Designing a nanobody against a Caenorhabditis BolA-like protein

The target, a BolA-like protein from Caenorhabditis: MSSPADRVKTLLEEAIKPEKLNVIDESGGCEGFKFRILIIAEAFAGKRTLQNHRIVQEALAPIMKETHALTICAYAPEKWNQMTTEDREVAGCLDLAEGI

The starting nanobody: QVQLVESGGGSVQAGGSLRLSCAASGSNFSDIMMAWFRQAPGKGREGVAVILVYAFYADAVKGRFTISQDNAKNTLYLQMNSLKPEDTAMYYCAALGEDGSSFSLEDEAAYAYWGQGTQVTVSS

A model of the two together, with the target as the first chain:
Amino acid sequence: MSSPADRVKTLLEEAIKPEKLNVIDESGGCEGFKFRILIIAEAFAGKRTLQNHRIVQEALAPIMKETHALTICAYAPEKWNQMTTEDREVAGCLDLAEGI
Amino acid sequence: QVQLVESGGGSVQAGGSLRLSCAASGSNFSDIMMAWFRQAPGKGREGVAVILVYAFYADAVKGRFTISQDNAKNTLYLQMNSLKPEDTAMYYCAALGEDGSSFSLEDEAAYAYWGQGTQVTVSS
Repeated sequence: MSSPADRVKTLLEEAIKPEKLNVIDESGGCEGFKFRILIIAEAFAGKRTLQNHRIVQEALAPIMKETHALTICAYAPEKWNQMTTEDREVAGCLDLAEGI
Repeated sequence: QVQLVESGGGSVQAGGSLRLSCAASGSNFSDIMMAWFRQAPGKGREGVAVILVYAFYADAVKGRFTISQDNAKNTLYLQMNSLKPEDTAMYYCAALGEDGSSFSLEDEAAYAYWGQGTQVTVSS
């Protein structure tokens, strides 16, 4: 049986084919899912941050009625590799990097 | 820069409805994701609703409030139905900047632009 986080990982892997992916399930109950996502994919190259967030939300369409909150850190590999530890912390993404 | 101006607040009896508007101005409106926050007397500011592709709502307002956006008018709306006294608060429009990473109602610090607020008072 897939967990909610496994469903999210599968949707993102199929739609975006990321180089790196970490999904943390922070759901606190049965009223909806809460996820924090770090996703590194070439599909994000040359795009603005909000375009990347739109791409992720569209990929997650099948579970969005059940989703209460999303935190999305979405970067192209080159952009992510250029970010310092401080850059990643300011973006709110540093702790997510420990799972990739 | 982005400027946000809320309107539509007022006093209403419990069970009533109000519609809040947030007019956004600035050169980069299409790059801005918007949300509603509120602050009840003596409490911290909390997220109410946010929208990009999908809308997300605080549990306390789910099913009663609807966030929507009219990009042609650069305006964010909050339709508030079945109002309760606990909905009494100053309501703020907020927007993420280009570098925002969160679409969570719980991450107030991610929002770079804020309006002055509009008061909503719900009497029992």

Residues are numbered sequentially along each chain, without an antibody numbering scheme. Every structure and outcome described here is computed, and none is measured.

The site on the target includes a helical face from T49 to M64, the loop residues R48 and H68, a strand from A69 to C73, and a patch around A91. At the start, the binder's CDR2 lies along the helical face and reaches the strand, its CDR1 meets the target's R48 and L50, and its CDR3 makes backbone hydrogen bonds with the strand. Each step swaps binder residues in the current lead, the best design so far, and is judged against it.

Step 1. What does I32T, in CDR1, do? Result: Predicted binding is about the same, and the lead stays. Isoleucine only grazes the target's L50, as does the smaller, polar threonine, so there seems to be little at stake here.

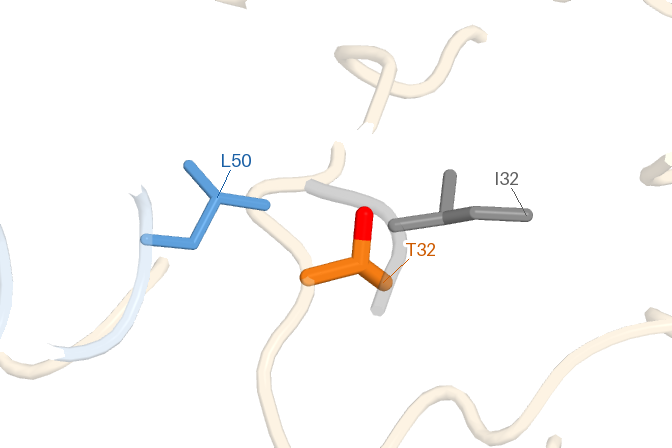
I32T beside the target's L50, with the old side chain gray, the new one orange and target residues blue. The close-ups each come from a single predicted structure, whose polar contacts are dashed; the discussion ignores those that don't recur across predictions.

Step 2. How does M33A in CDR1 fare together with G100A and S101P in CDR3? Result: The trio is predicted to strengthen binding greatly and becomes the current lead. A33 gives up most of methionine's contact with the target's L50, while A100 gains a backbone hydrogen bond to the target's T49. P101 trades serine's hydrogen bonds with the target's I72 and A91 for a backbone bond to Y75 and packing against A91. The binder's E98 also gains backbone bonds with the target's T49 and L50. Alanine and proline restrict backbone motion and may steady CDR3, though this step cannot apportion the credit.

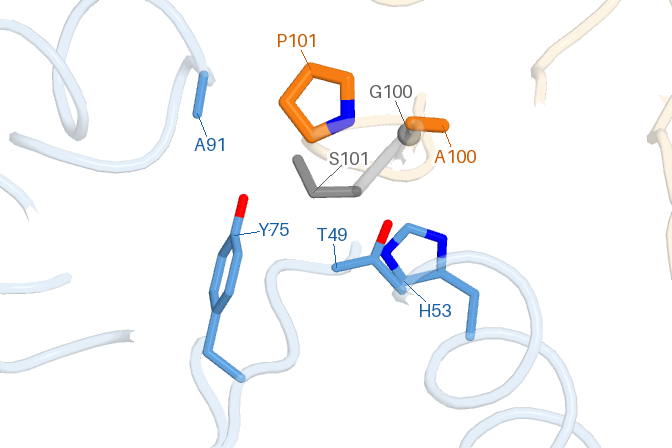
S101P and G100A near the target's T49, H53, Y75 and A91, with the old binder laid onto the new pose.

Step 3. What about Y54F in CDR2, with A100G and P101T in CDR3? Result: These swaps are expected to hurt badly and are dropped. F54 keeps tyrosine's contacts with the target's Q57, A61 and M64, and G100 still bonds to the target's T49. T101, however, loses proline's hold on the target's Y75 and A91, and the binder's E98 loses its backbone bonds. A looser CDR3 is a plausible cause.

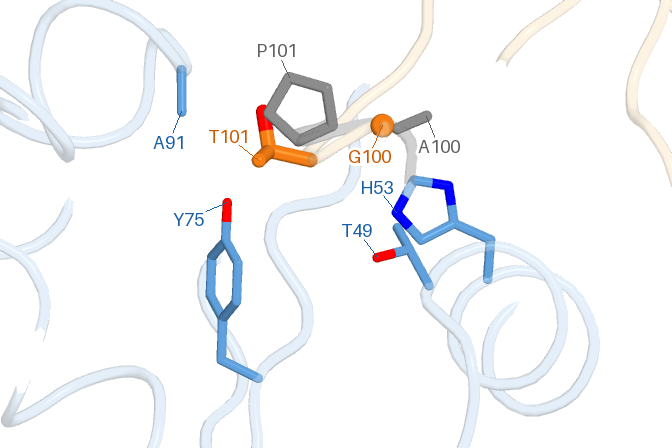
P101T and A100G with the target's T49, H53, Y75 and A91.

Step 4. What happens with A33F, Y54V and A100N, one in each CDR? Result: Binding is predicted to weaken sharply, so the lead is unchanged. The variant finds no reliable position on the target, leaving no new contacts to read. Larger side chains at 33 and 100 might crowd the target's L50 and T49, and valine might cover less of its helix than tyrosine, but these are guesses.

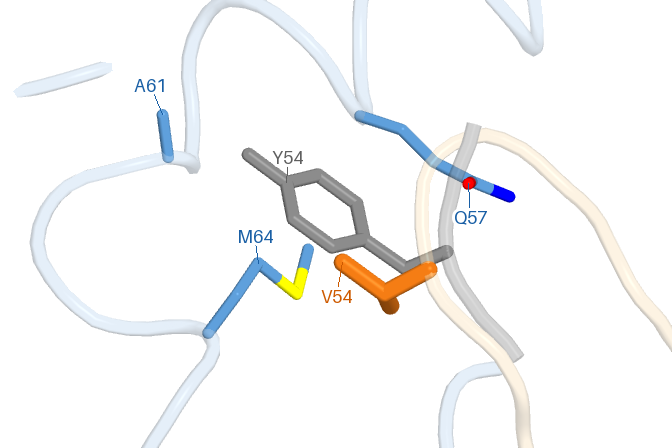
Y54V near the target's Q57, A61 and M64, with the variant laid onto the earlier design's pose.

Step 5. What does A100G do alone? Result: It is expected to hurt greatly, and alanine stays. Glycine keeps the backbone bond to the target's T49, but the binder's D99 loses its own bond there, and the binder's D31 loses a salt bridge with the target's R54. Alanine's methyl group probably helps hold the loop's shape. This swap alone could account for the loss in step 3.

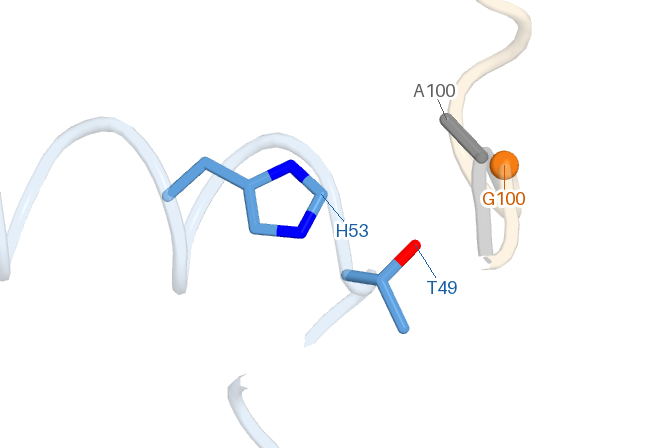
A100G beside the target's T49 and H53.

Step 6. How does L96M, at the base of CDR3, fare? Result: It is predicted to strengthen binding and joins the lead. Both side chains rest against the target's L50, and the binder's D31 loses its salt bridge with the target's R54, so the contacts do not explain the gain. Flexible methionine may simply fit this hydrophobic spot better.

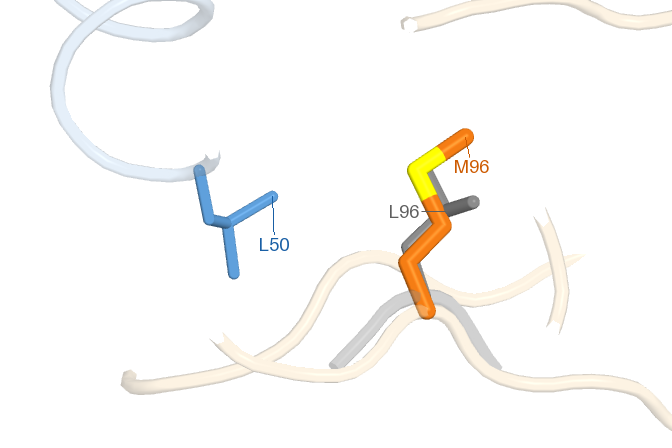
L96M beside the target's L50.

Step 7. What follows from S30D and A33R in CDR1, plus F103N in CDR3? Result: A large weakening of binding is predicted, and none is kept. D30 now brushes the target's R54, and R33 leans on its L50 and hydrogen-bonds to its H53. In the lead, F103 lies against the target's H53 and I72 and pairs its backbone with I72, whereas N103 makes only glancing contacts. Losing the ring may outweigh the additions, although the swaps are not separated.

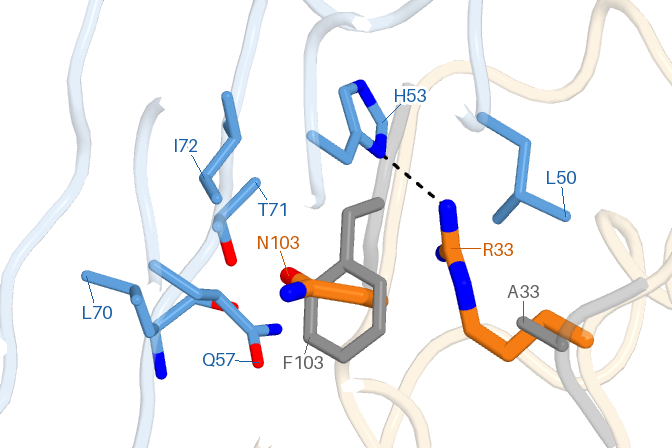
F103N and A33R among the target's L50, H53, Q57, L70, T71 and I72.

Step 8. What about F103D by itself? Result: The swap is expected to hurt severely and is discarded. Aspartate loses the ring's packing and the backbone pairing with the target's I72, and the binder's E98 loses its backbone bonds. A short, charged side chain seems ill suited to covering the surface between helix and strand.

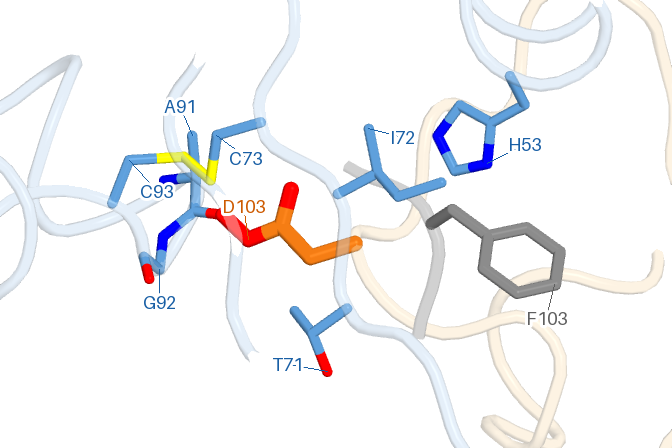
F103D with the target's H53, T71, I72, C73 and A91.

Step 9. What do N28S in CDR1, A55P in CDR2 and D107N in CDR3 do together? Result: They are expected to help, and all three enter the lead. Positions 28 and 55 have no lasting target contact before or after. D107 only skims the target's A91 and G92, while N107 hydrogen-bonds to the backbone of V90 and A91. An amide can donate to backbone carbonyls, which a carboxylate cannot, but proline stiffening CDR2 could also contribute.

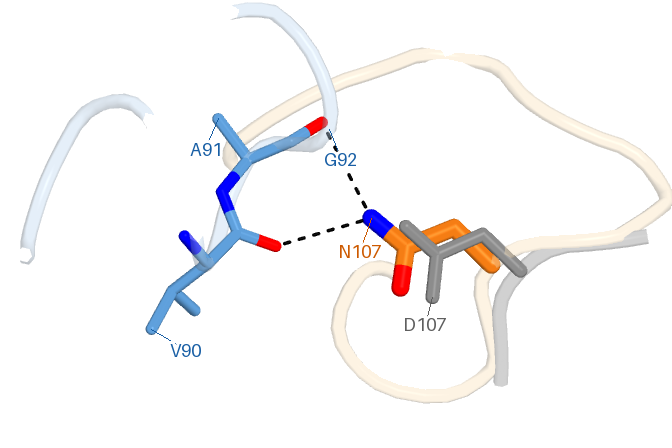
D107N near the target's V90, A91 and G92.

Step 10. Does D99E, in CDR3, change anything? Result: Binding is predicted to hold about level, and D99 remains. Glutamate keeps the charge and the backbone bond to the target's T49. Its longer side chain also reaches the target's R48, without evident benefit.

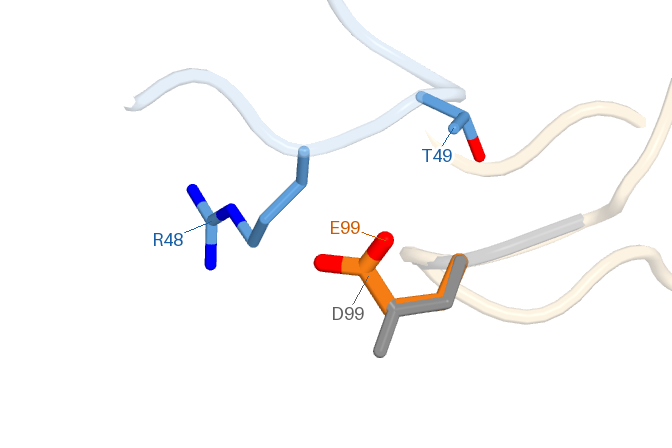
D99E beside the target's R48 and T49.

Step 11. And N107L, in CDR3? Result: It is expected neither to help nor to hurt, so the lead keeps N107. Leucine replaces the hydrogen bonds to the target's V90 and A91 with nonpolar contact against A91, amid shifts elsewhere. Those bonds therefore look dispensable. If this position mattered in step 9, removing its negative charge may have been what counted.

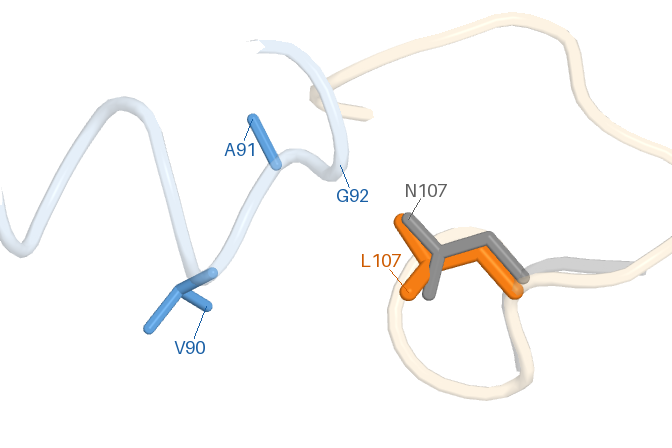
N107L near the target's V90, A91 and G92.

Step 12. How does F56W in CDR2 fare with G97P and F103L in CDR3? Result: The set is predicted to weaken binding greatly and is left behind. W56 keeps phenylalanine's contacts with the target's A69 and L70 but exchanges M64 for Q57. L103 holds the target's H53 and I72 but loses Q57. P97, like glycine, hardly meets the target's L50, yet it may distort the loop, since the binder's neighbouring E98 loses its backbone bond with the target's T49. No single swap can be blamed.

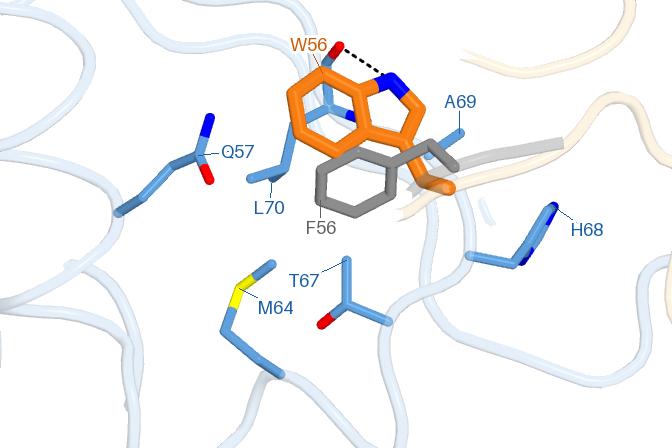
F56W with the target's Q57, M64, H68, A69 and L70.

Step 13. What about F56H and Y57N in CDR2, with S102Y in CDR3? Result: Together they are expected to hurt heavily, and the lead stands. The more polar H56 loses phenylalanine's snug fit against the target's M64, A69 and L70, and N57 loses a faint contact with its H68. Y102 abandons serine's hydrogen bond to the target's A91 and settles against H53, L70 and I72, much where the binder's F103 sits in the lead. This suggests that CDR3 has slipped out of place.

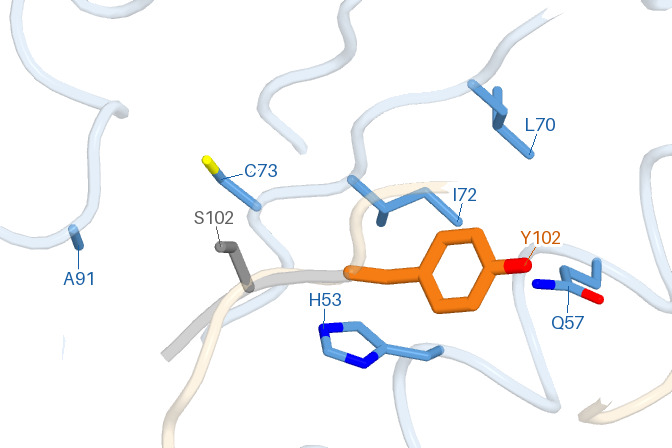
S102Y among the target's H53, L70, I72 and A91.

Step 14. What does F103D do in the present lead? Result: Again it is predicted to weaken binding sharply, and F103 stays. Aspartate makes a hydrogen bond to the target's Q57, but the packing against H53, Q57 and I72 and the backbone pairing with I72 disappear. A polar contact evidently cannot replace the ring.

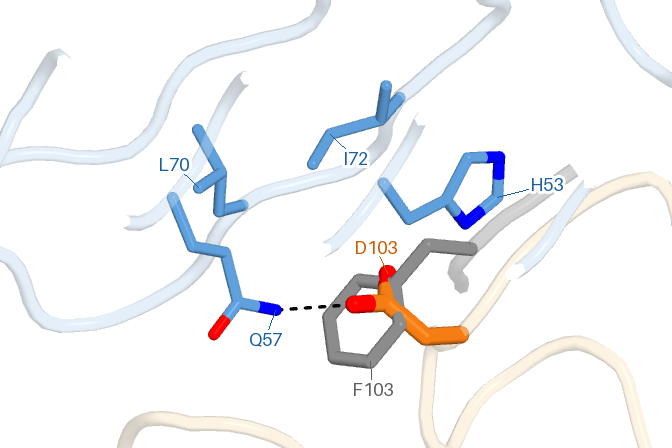
F103D with the target's H53, Q57, L70 and I72.

Step 15. What does A33V, in CDR1, bring? Result: No real change in binding is expected, and alanine is retained. Valine makes fuller contact with the target's L50, but the binder's L52 and M96 lose theirs. These side chains may be competing for the same small hydrophobic surface.

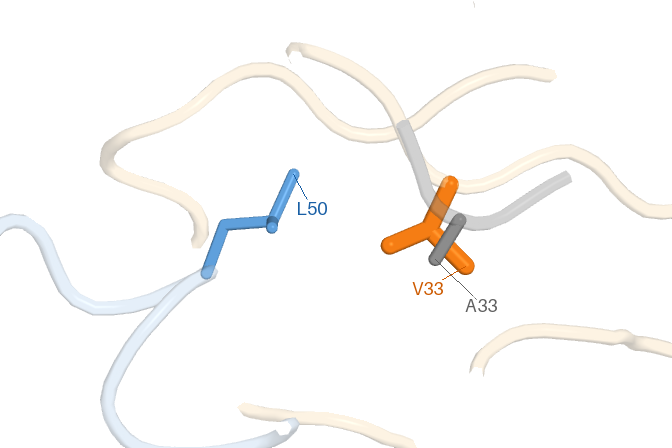
A33V beside the target's L50.

Step 16. How does S28T in CDR1 fare with A100S and P101G in CDR3? Result: A steep drop in binding is predicted, and the swaps are dropped. Position 28 stays clear of the target, and S100 keeps the backbone bond to the target's T49. G101 still bonds to the target's Y75 but lacks proline's packing against A91, and the binder's D99 loses its bond to T49. Added loop flexibility is a possible cause, though not isolated.

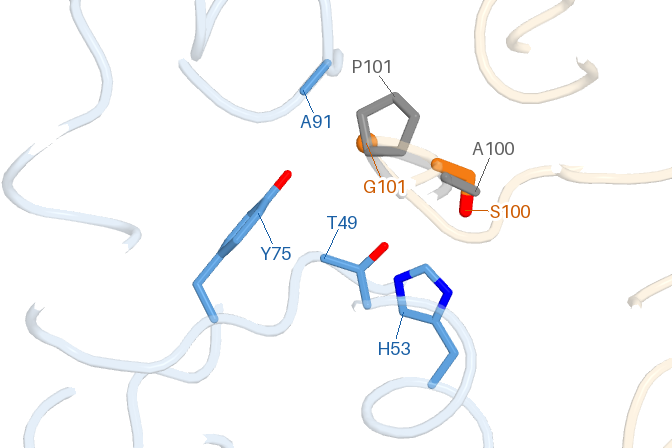
P101G and A100S with the target's T49, H53, Y75 and A91.

The best design overall is the lead from step 9, which carries N28S, M33A, A55P, L96M, G100A, S101P and D107N. It is predicted to bind far more strongly than the starting nanobody, with a confidently modelled interface.

Its sequence: QVQLVESGGGSVQAGGSLRLSCAASGSSFSDIAMAWFRQAPGKGREGVAVILVYPFYADAVKGRFTISQDNAKNTLYLQMNSLKPEDTAMYYCAAMGEDAPSFSLENEAAYAYWGQGTQVTVSS

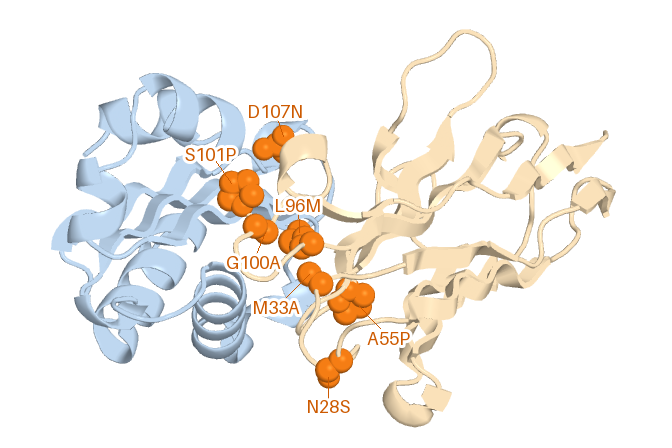
The whole final complex, with the target pale blue, the binder pale orange and side chains that differ from the start as orange spheres.

What does this target want? The predictions favor a well-shaped CDR3 whose backbone, at 98 to 100, bonds to the target's T49 and L50, with the binder's E98 also pairing with the target's R48. They favor alanine over glycine at 100, phenylalanine at 103 against the target's H53, Q57 and I72, and methionine over leucine at 96. Proline at 101 is in every improved design, though never tested alone. Alanine or valine suits 33, either acid suits 99, and neutral asparagine or leucine suits 107.

In CDR2, the binder's L52, V53, Y54 and F56 lay a mostly hydrophobic surface along the target's helix and strand, while its D59 and framework K62 hydrogen-bond to the target's H68. These roles rest mainly on modelled contacts. The predictions argue most directly against glycine at 100 and aspartate at 103, and they caution against combinations that disturb the backbone bonds of CDR3, even when new contacts appear elsewhere.